A lysine on a loop of the target is the most distinctive residue of this site: the starting binder surrounds it with nonpolar side chains and backbone hydrogen bonds. The target is an integrase domain-containing protein from Gammaproteobacteria, possibly just one domain of it, and the binder is a helical minibinder of 64 residues. All structures, gains, losses and neutral effects here are computational estimates, not measurements.

Target sequence: SGASRNGTRRAISPEHYEKVMEKARAQDAGLAAALEIARLMGLRSQEAVQSSQSLKTWLKAIERGETRLKVVFGTKGGRPRYTTILDTNAVRKALENALPVAKQRNGKLIDKPDLKT

Starting binder: MTEEETEKALDLIEELAGSTSKRLSKFFNAGSTMTSEEIEEEFGEDEDVQKFLEKFDYVMDALQ

The predicted pose of the binder on its target:
Amino acid sequence: SGASRNGTRRAISPEHYEKVMEKARAQDAGLAAALEIARLMGLRSQEAVQSSQSLKTWLKAIERGETRLKVVFGTKGGRPRYTTILDTNAVRKALENALPVAKQRNGKLIDKPDLKT
Amino acid sequence: MTEEETEKALDLIEELAGSTSKRLSKFFNAGSTMTSEEIEEEFGEDEDVQKFLEKFDYVMDALQ
Repeated sequence: SGASRNGTRRAISPEHYEKVMEKARAQDAGLAAALEIARLMGLRSQEAVQSSQSLKTWLKAIERGETRLKVVFGTKGGRPRYTTILDTNAVRKALENALPVAKQRNGKLIDKPDLKT
Repeated sequence: MTEEETEKALDLIEELAGSTSKRLSKFFNAGSTMTSEEIEEEFGEDEDVQKFLEKFDYVMDALQ
């Protein structure tokens, strides 16, 4: 539909959003953080799950007043790109919540056990 | 969104959180040792990694 941005069947209700996010936080705090960052920054799924090393850099850029953040990990074709931040306060908070999780996991926001061979 | 879509997202979250394999472990450790281009070449057609990303993408879309 031409008015799909104002239509109805694409926007999640606040209730459903919180239900999904509460489940994610209960299962894996890093997974939840990656989902939130992806949503707020407009990242591809691979960008979101591969960008743990950028969290601190992004937060510092926001603190300097930058509204374009550089995405270098997980990008299509490996090409760096910029994403424009629309809700800077929400992104700042999401990054602040994500950093302690990554720190506890040796710099990895999502950590999967290494199965030795 | 619908209750059905929400329930699927909840199920996928459990799968995403509980999934692990040697390939997934390597993928999530690769950021410290590999470039973005190397990661794409190594994992771009990896079944474990691609299924993880597909599930993640579904949940992300549901959160829109």

That lysine is target K112. Every edit is to the binder, and each trial builds on the running best, initially the starting design.

Trial 1 looks at K to Y at position 22 with I to N at position 39, and the predicted call is little change in binding. In helix 2, Y22 grazes target L115, where lysine has no steady partner. In helix 3, N39 trades packing against target Q50 for a hydrogen bond, perhaps an even exchange. Neither edit is kept.

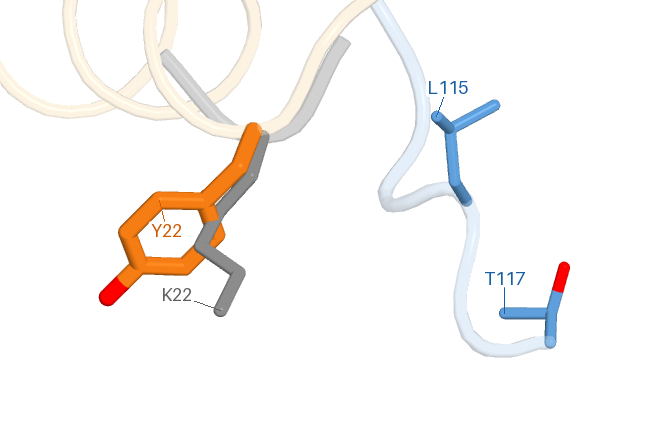
K to Y at position 22, with the old side chain gray, the new one orange, and target L115 and T117 blue. Only one of the repeated predictions is pictured each time, with dashes for its possible hydrogen bonds; the description keeps to bonds found in a majority of the models.

In trial 2, E to Q at position 7 seems favorable to predicted binding. This helix 1 residue gives up its salt bridge to target K19 and finds no lasting replacement. Exposed salt bridges are often worth little, but the contacts do not explain the gain. Q7 joins the running best.

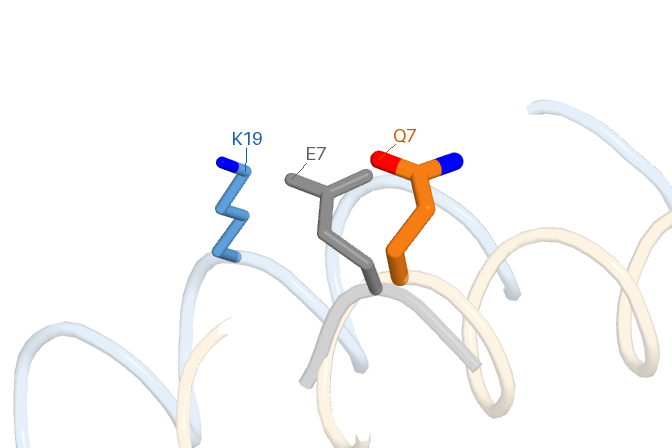
E to Q at position 7, beside target K19.

The trial 3 variant, E to Q at position 5, is predicted to bind about equally well. Neither side chain engages the target steadily from this spot in helix 1, which probably makes its charge unimportant. E5 stays.

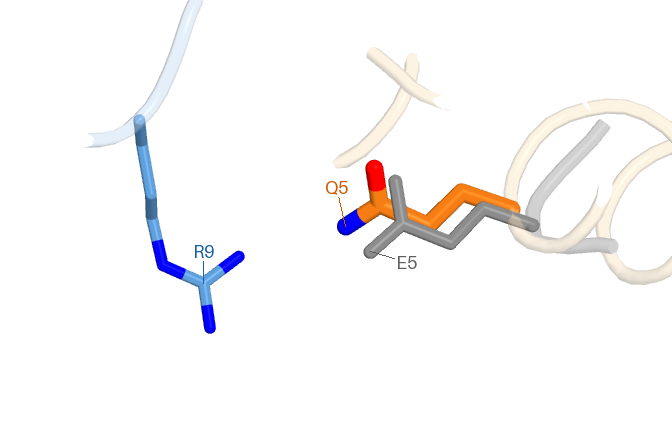
E to Q at position 5, with target R9.

If I to V at position 13 and N to D at position 29 are applied, as in trial 4, binding is expected to go down. In helix 1, I13 lies against target V20, K23, A24 and Q27, while the shorter valine reaches only K23 and A24. In helix 2, D29 turns a hydrogen bond with target K108 into a salt bridge, but sits near the like charge of target D111. Either edit could be responsible, and both are dropped.

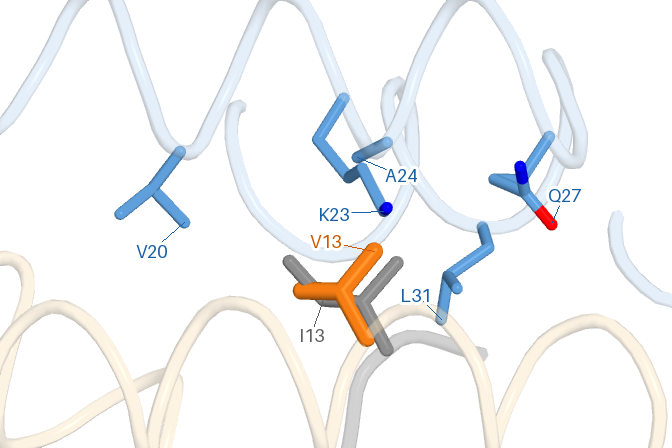
I to V at position 13, among target V20, K23, A24 and Q27.

In trial 5, T to E at position 6 with M to F at position 60 gives a looser binder in the prediction. Where threonine only skims helix 1's partners, E6 hydrogen-bonds to target H16 and pairs with target K19. In helix 4, F60 keeps target A38 but exchanges S45 for R39. Hydrogen bonds to target K112 and P113 disappear elsewhere, suggesting a disturbed fit. The running best stands.

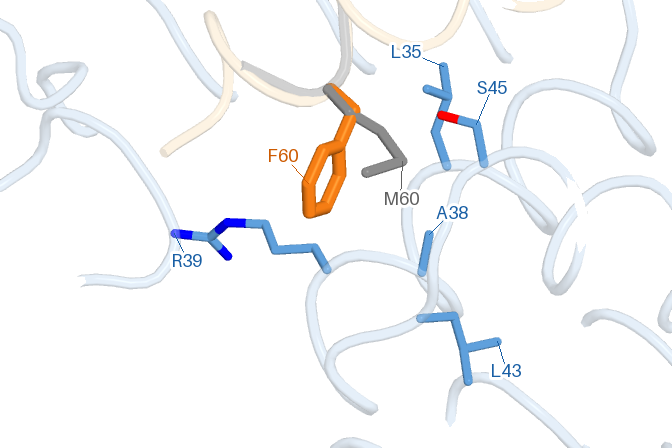
M to F at position 60, near target A38, R39 and S45.

Trial 6 looks at L to M at position 10 with L to F at position 16, and the predicted call is sharply reduced binding. Both lie in helix 1. M10 covers target K19, V20 and K23 as leucine does. F16 still meets target L31 but loses its backbone hydrogen bond to K112. The ring may be too bulky, though neither edit is tested alone. Both are discarded.

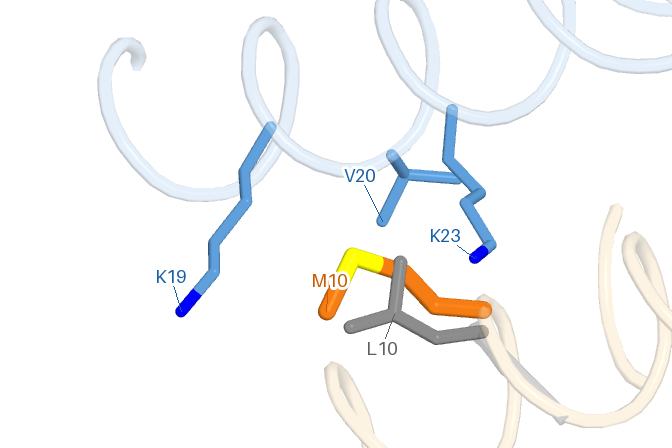
L to M at position 10, against target K19, V20 and K23.

In trial 7, F to Y at position 27 with M to A at position 60 appears to favor predicted binding. In helix 2, Y27 leaves target Q46, holds on to V49 and Q50, and makes a backbone hydrogen bond to Q50. A60 withdraws from target A38 and S45 and just brushes L35, so bulk there looks dispensable. The credit cannot be divided, and both edits carry forward.

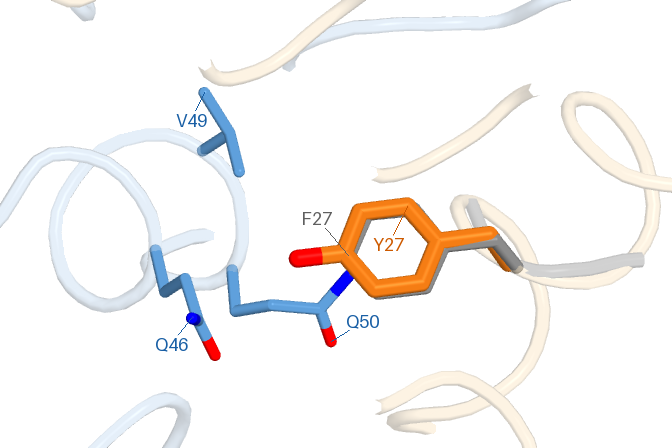
F to Y at position 27, with target Q46, V49 and Q50.

The trial 8 variant, F to L at position 28 with I to V at position 39, is predicted to bind worse. L28, in helix 2, still reaches target V49, I110 and K112, but may fill the space less fully than a ring. V39 loses the contact isoleucine now has with target F73 and only skims Q50. Neither is retained.

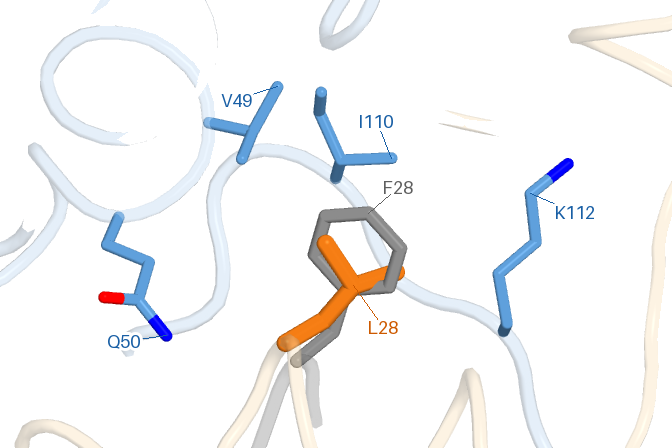
F to L at position 28, among target V49, I110 and K112.

With N to D at position 29 and S to A at position 32 applied in trial 9, binding is expected to go up. D29 again pairs with target K108 near D111. Further along helix 2, A32 settles against target G107 and K108, whereas serine hardly reaches Q53. The backbones of binder G31 and M34 also gain hydrogen bonds to target Q53, suggesting closer seating. Both edits enter the running best, and D29's presence here casts suspicion on the valine in trial 4.

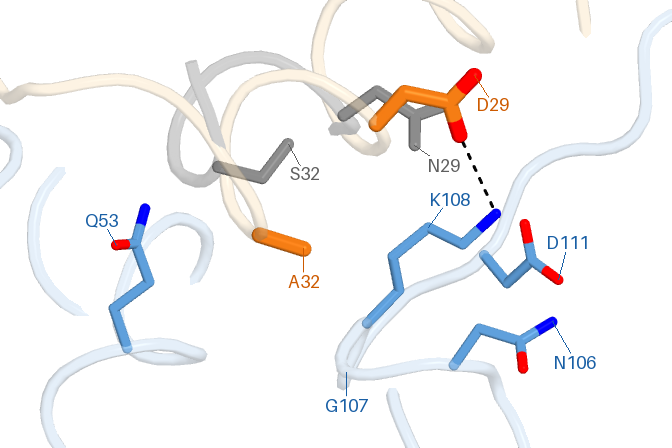
S to A at position 32 and N to D at position 29, with target Q53, G107, K108 and D111.

In trial 10, T to A at position 20 with F to K at position 56 makes a much looser binder by prediction. In the running best, loop residue T20 hydrogen-bonds to the backbone of target P113, and F56 in helix 4 nestles among target L31, A34, L35, S45, A48 and V49. The variant cannot be placed reliably and is set aside. Losing the hydroxyl and burying a charge are both plausible causes.

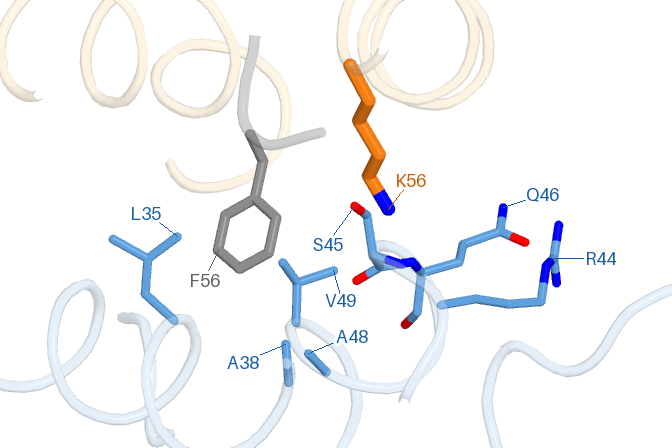
F to K at position 56, overlaid on the earlier pose, with target L35, S45, A48 and V49.

Trial 11 looks at F to Y at position 28 with F to E at position 52, and the predicted call is reduced binding. Y28 keeps target I110 and K112 but loses V49. In helix 4, E52 replaces faint contact with those same residues by a salt bridge to K112. Added polarity may suit this greasy patch poorly. Both phenylalanines stay.

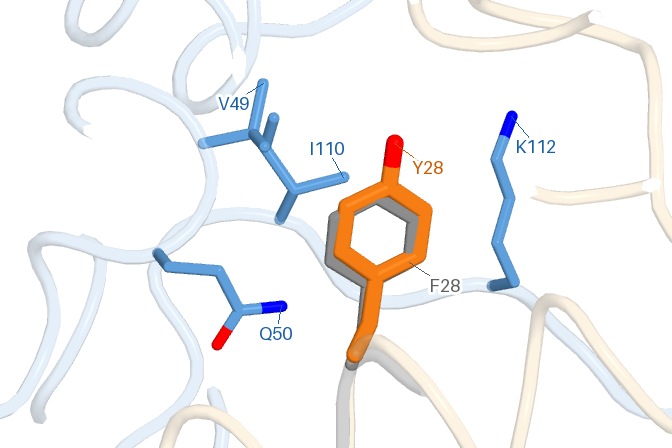
F to Y at position 28, beside target V49, I110 and K112.

In trial 12, M to V at position 34 seems strongly unfavorable to predicted binding. M34 sits in a loop and hydrogen-bonds to target Q53 through its backbone, while the variant has no dependable bound arrangement. Valine branches close to the backbone and might distort the loop, but the contacts cannot settle this. M34 remains.

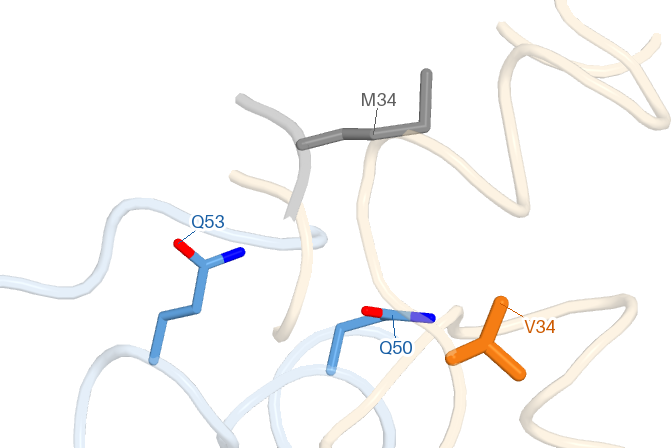
M to V at position 34, overlaid on the earlier pose, with target Q50 and Q53.

The trial 13 variant, F to K at position 28 with I to Y at position 39, is predicted to bind far worse. K28 touches target V49 and I110 and hydrogen-bonds to the I110 backbone, but leaves K112, possibly through charge repulsion. Y39 moves from target F73 to Q50. Binder S19 and T20 lose their hydrogen bonds to the target's K112 loop. Both edits are dropped.

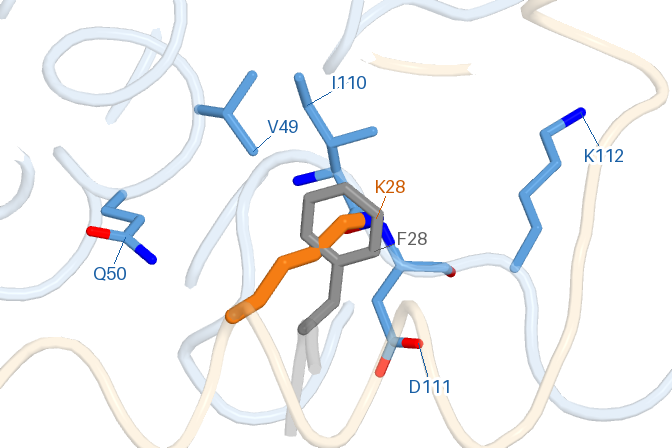
F to K at position 28, with target V49, I110 and K112.

If F to L at position 56 is applied, as in trial 14, binding is expected to fall. Leucine retains target L35 and S45 but misses L31, A34, A48 and V49. Being nonpolar is apparently not enough, and the pocket seems to need the ring's size. F56 stays.

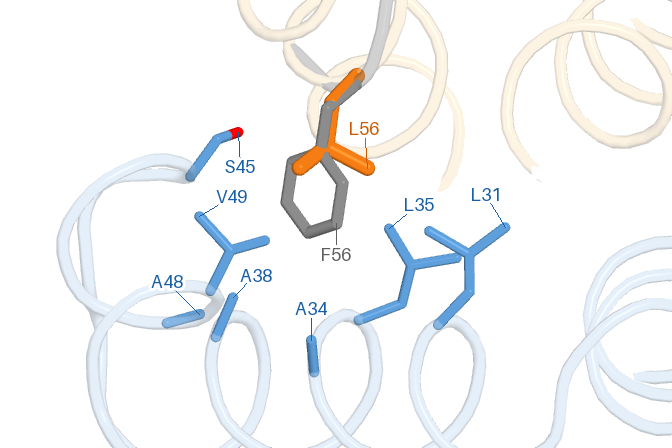
F to L at position 56, among target L31, A34, L35, S45, A48 and V49.

In trial 15, L to K at position 63 yields a far looser binder in the model. Near the end of helix 4, L63 rests on target Y17, V20, M21 and L35, with a backbone hydrogen bond to R39. K63 merely grazes target I12 and R39, and the binder shifts, probably because this nonpolar patch accommodates a charge poorly. Leucine is retained.

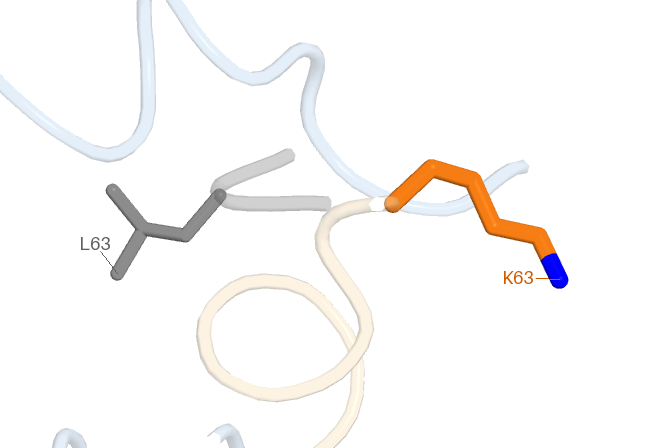
L to K at position 63, with the old binder overlaid on the new pose and no target residue near enough to draw.

Trial 16 looks at T to E at position 6 alone, and the predicted call is essentially unchanged binding. Light contact again gives way to a hydrogen bond with target H16 and a salt bridge with K19, which may only repay the cost of shedding water. This points to F60 as the problem in trial 5, although the background has since changed. T6 stays.

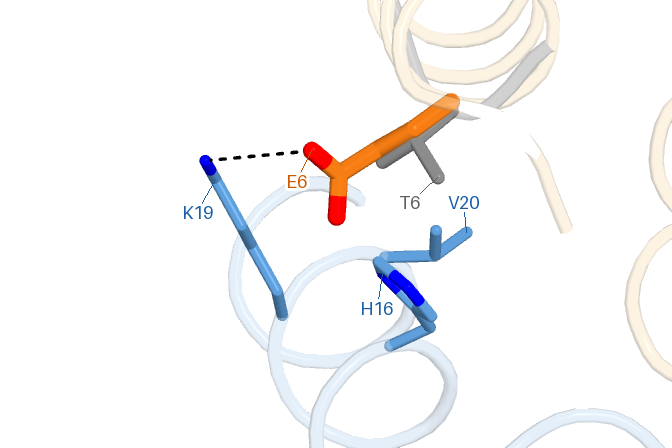
T to E at position 6, with target H16, K19 and V20.

In trial 17, T to S at position 6 with Y to Q at position 27 appears highly unfavorable to predicted binding. S6 leans on target H16, while Q27 loses target V49 and scarcely meets Q50. Hydrogen bonds from binder T20 and S25 to the target's K112 loop also vanish. The missing ring is the likelier cause, though it is not isolated. Neither edit is kept.

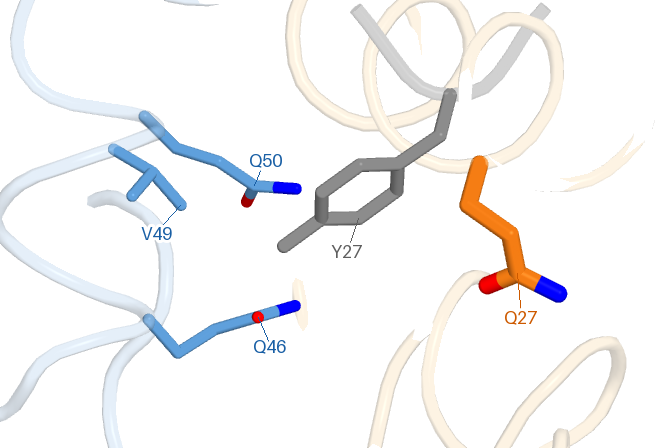
Y to Q at position 27, near target Q46, V49 and Q50.

The trial 18 variant, D to G at position 29 with F to E at position 56, is predicted to bind much worse. No reliable placement emerges, so its contacts are unknown. Glycine cannot make the salt bridge to target K108 and may loosen helix 2, while glutamate would bring charge into the nonpolar pocket around target L35. The running best is unchanged.

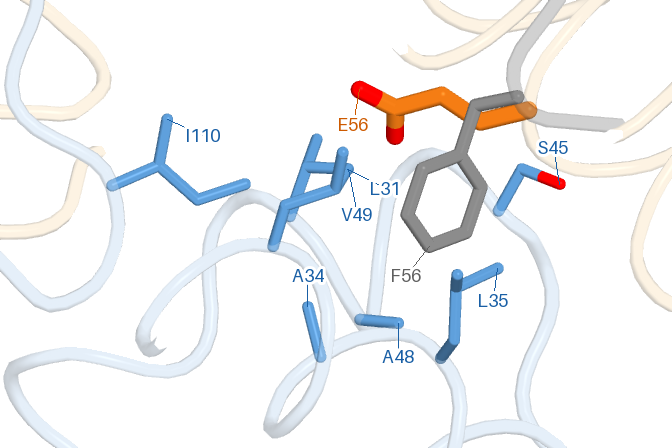
F to E at position 56, overlaid on the earlier pose, with target L31, L35, A48 and V49.

The overall best is the design from trial 9, predicted to be far better than the start. It carries E to Q at position 7, F to Y at position 27, N to D at position 29, S to A at position 32 and M to A at position 60.

Final binder: MTEEETQKALDLIEELAGSTSKRLSKYFDAGATMTSEEIEEEFGEDEDVQKFLEKFDYVADALQ

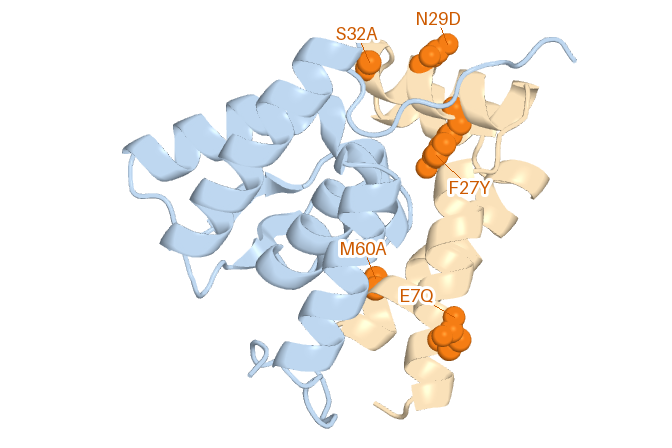
The final complex, with the target pale blue, the binder pale orange and the side chains that differ from the start as orange spheres.

The predictions favor a binder with well-fitted nonpolar anchors. The clearest are phenylalanine at position 56, in the pocket around target L31, L35 and V49, and leucine at 63, against target Y17, V20 and M21. Paired edits suggest keeping isoleucine at 13, leucine at 16, an aromatic ring at 27 and phenylalanine at 28. They also support alanine at 32 and 60, and aspartate at 29 facing target K108. Glutamine is preferred to glutamate at 7, and methionine to valine at 34.

The predictions argue against shrinking or charging the anchors and, less firmly, against a ring at position 60. Extra salt bridges to target K19 bring no predicted benefit. The hydrogen bonds from binder positions 16, 17, 19, 20 and 25 to target K112 and P113 look worth protecting, since every variant that loses any of them is predicted to bind worse.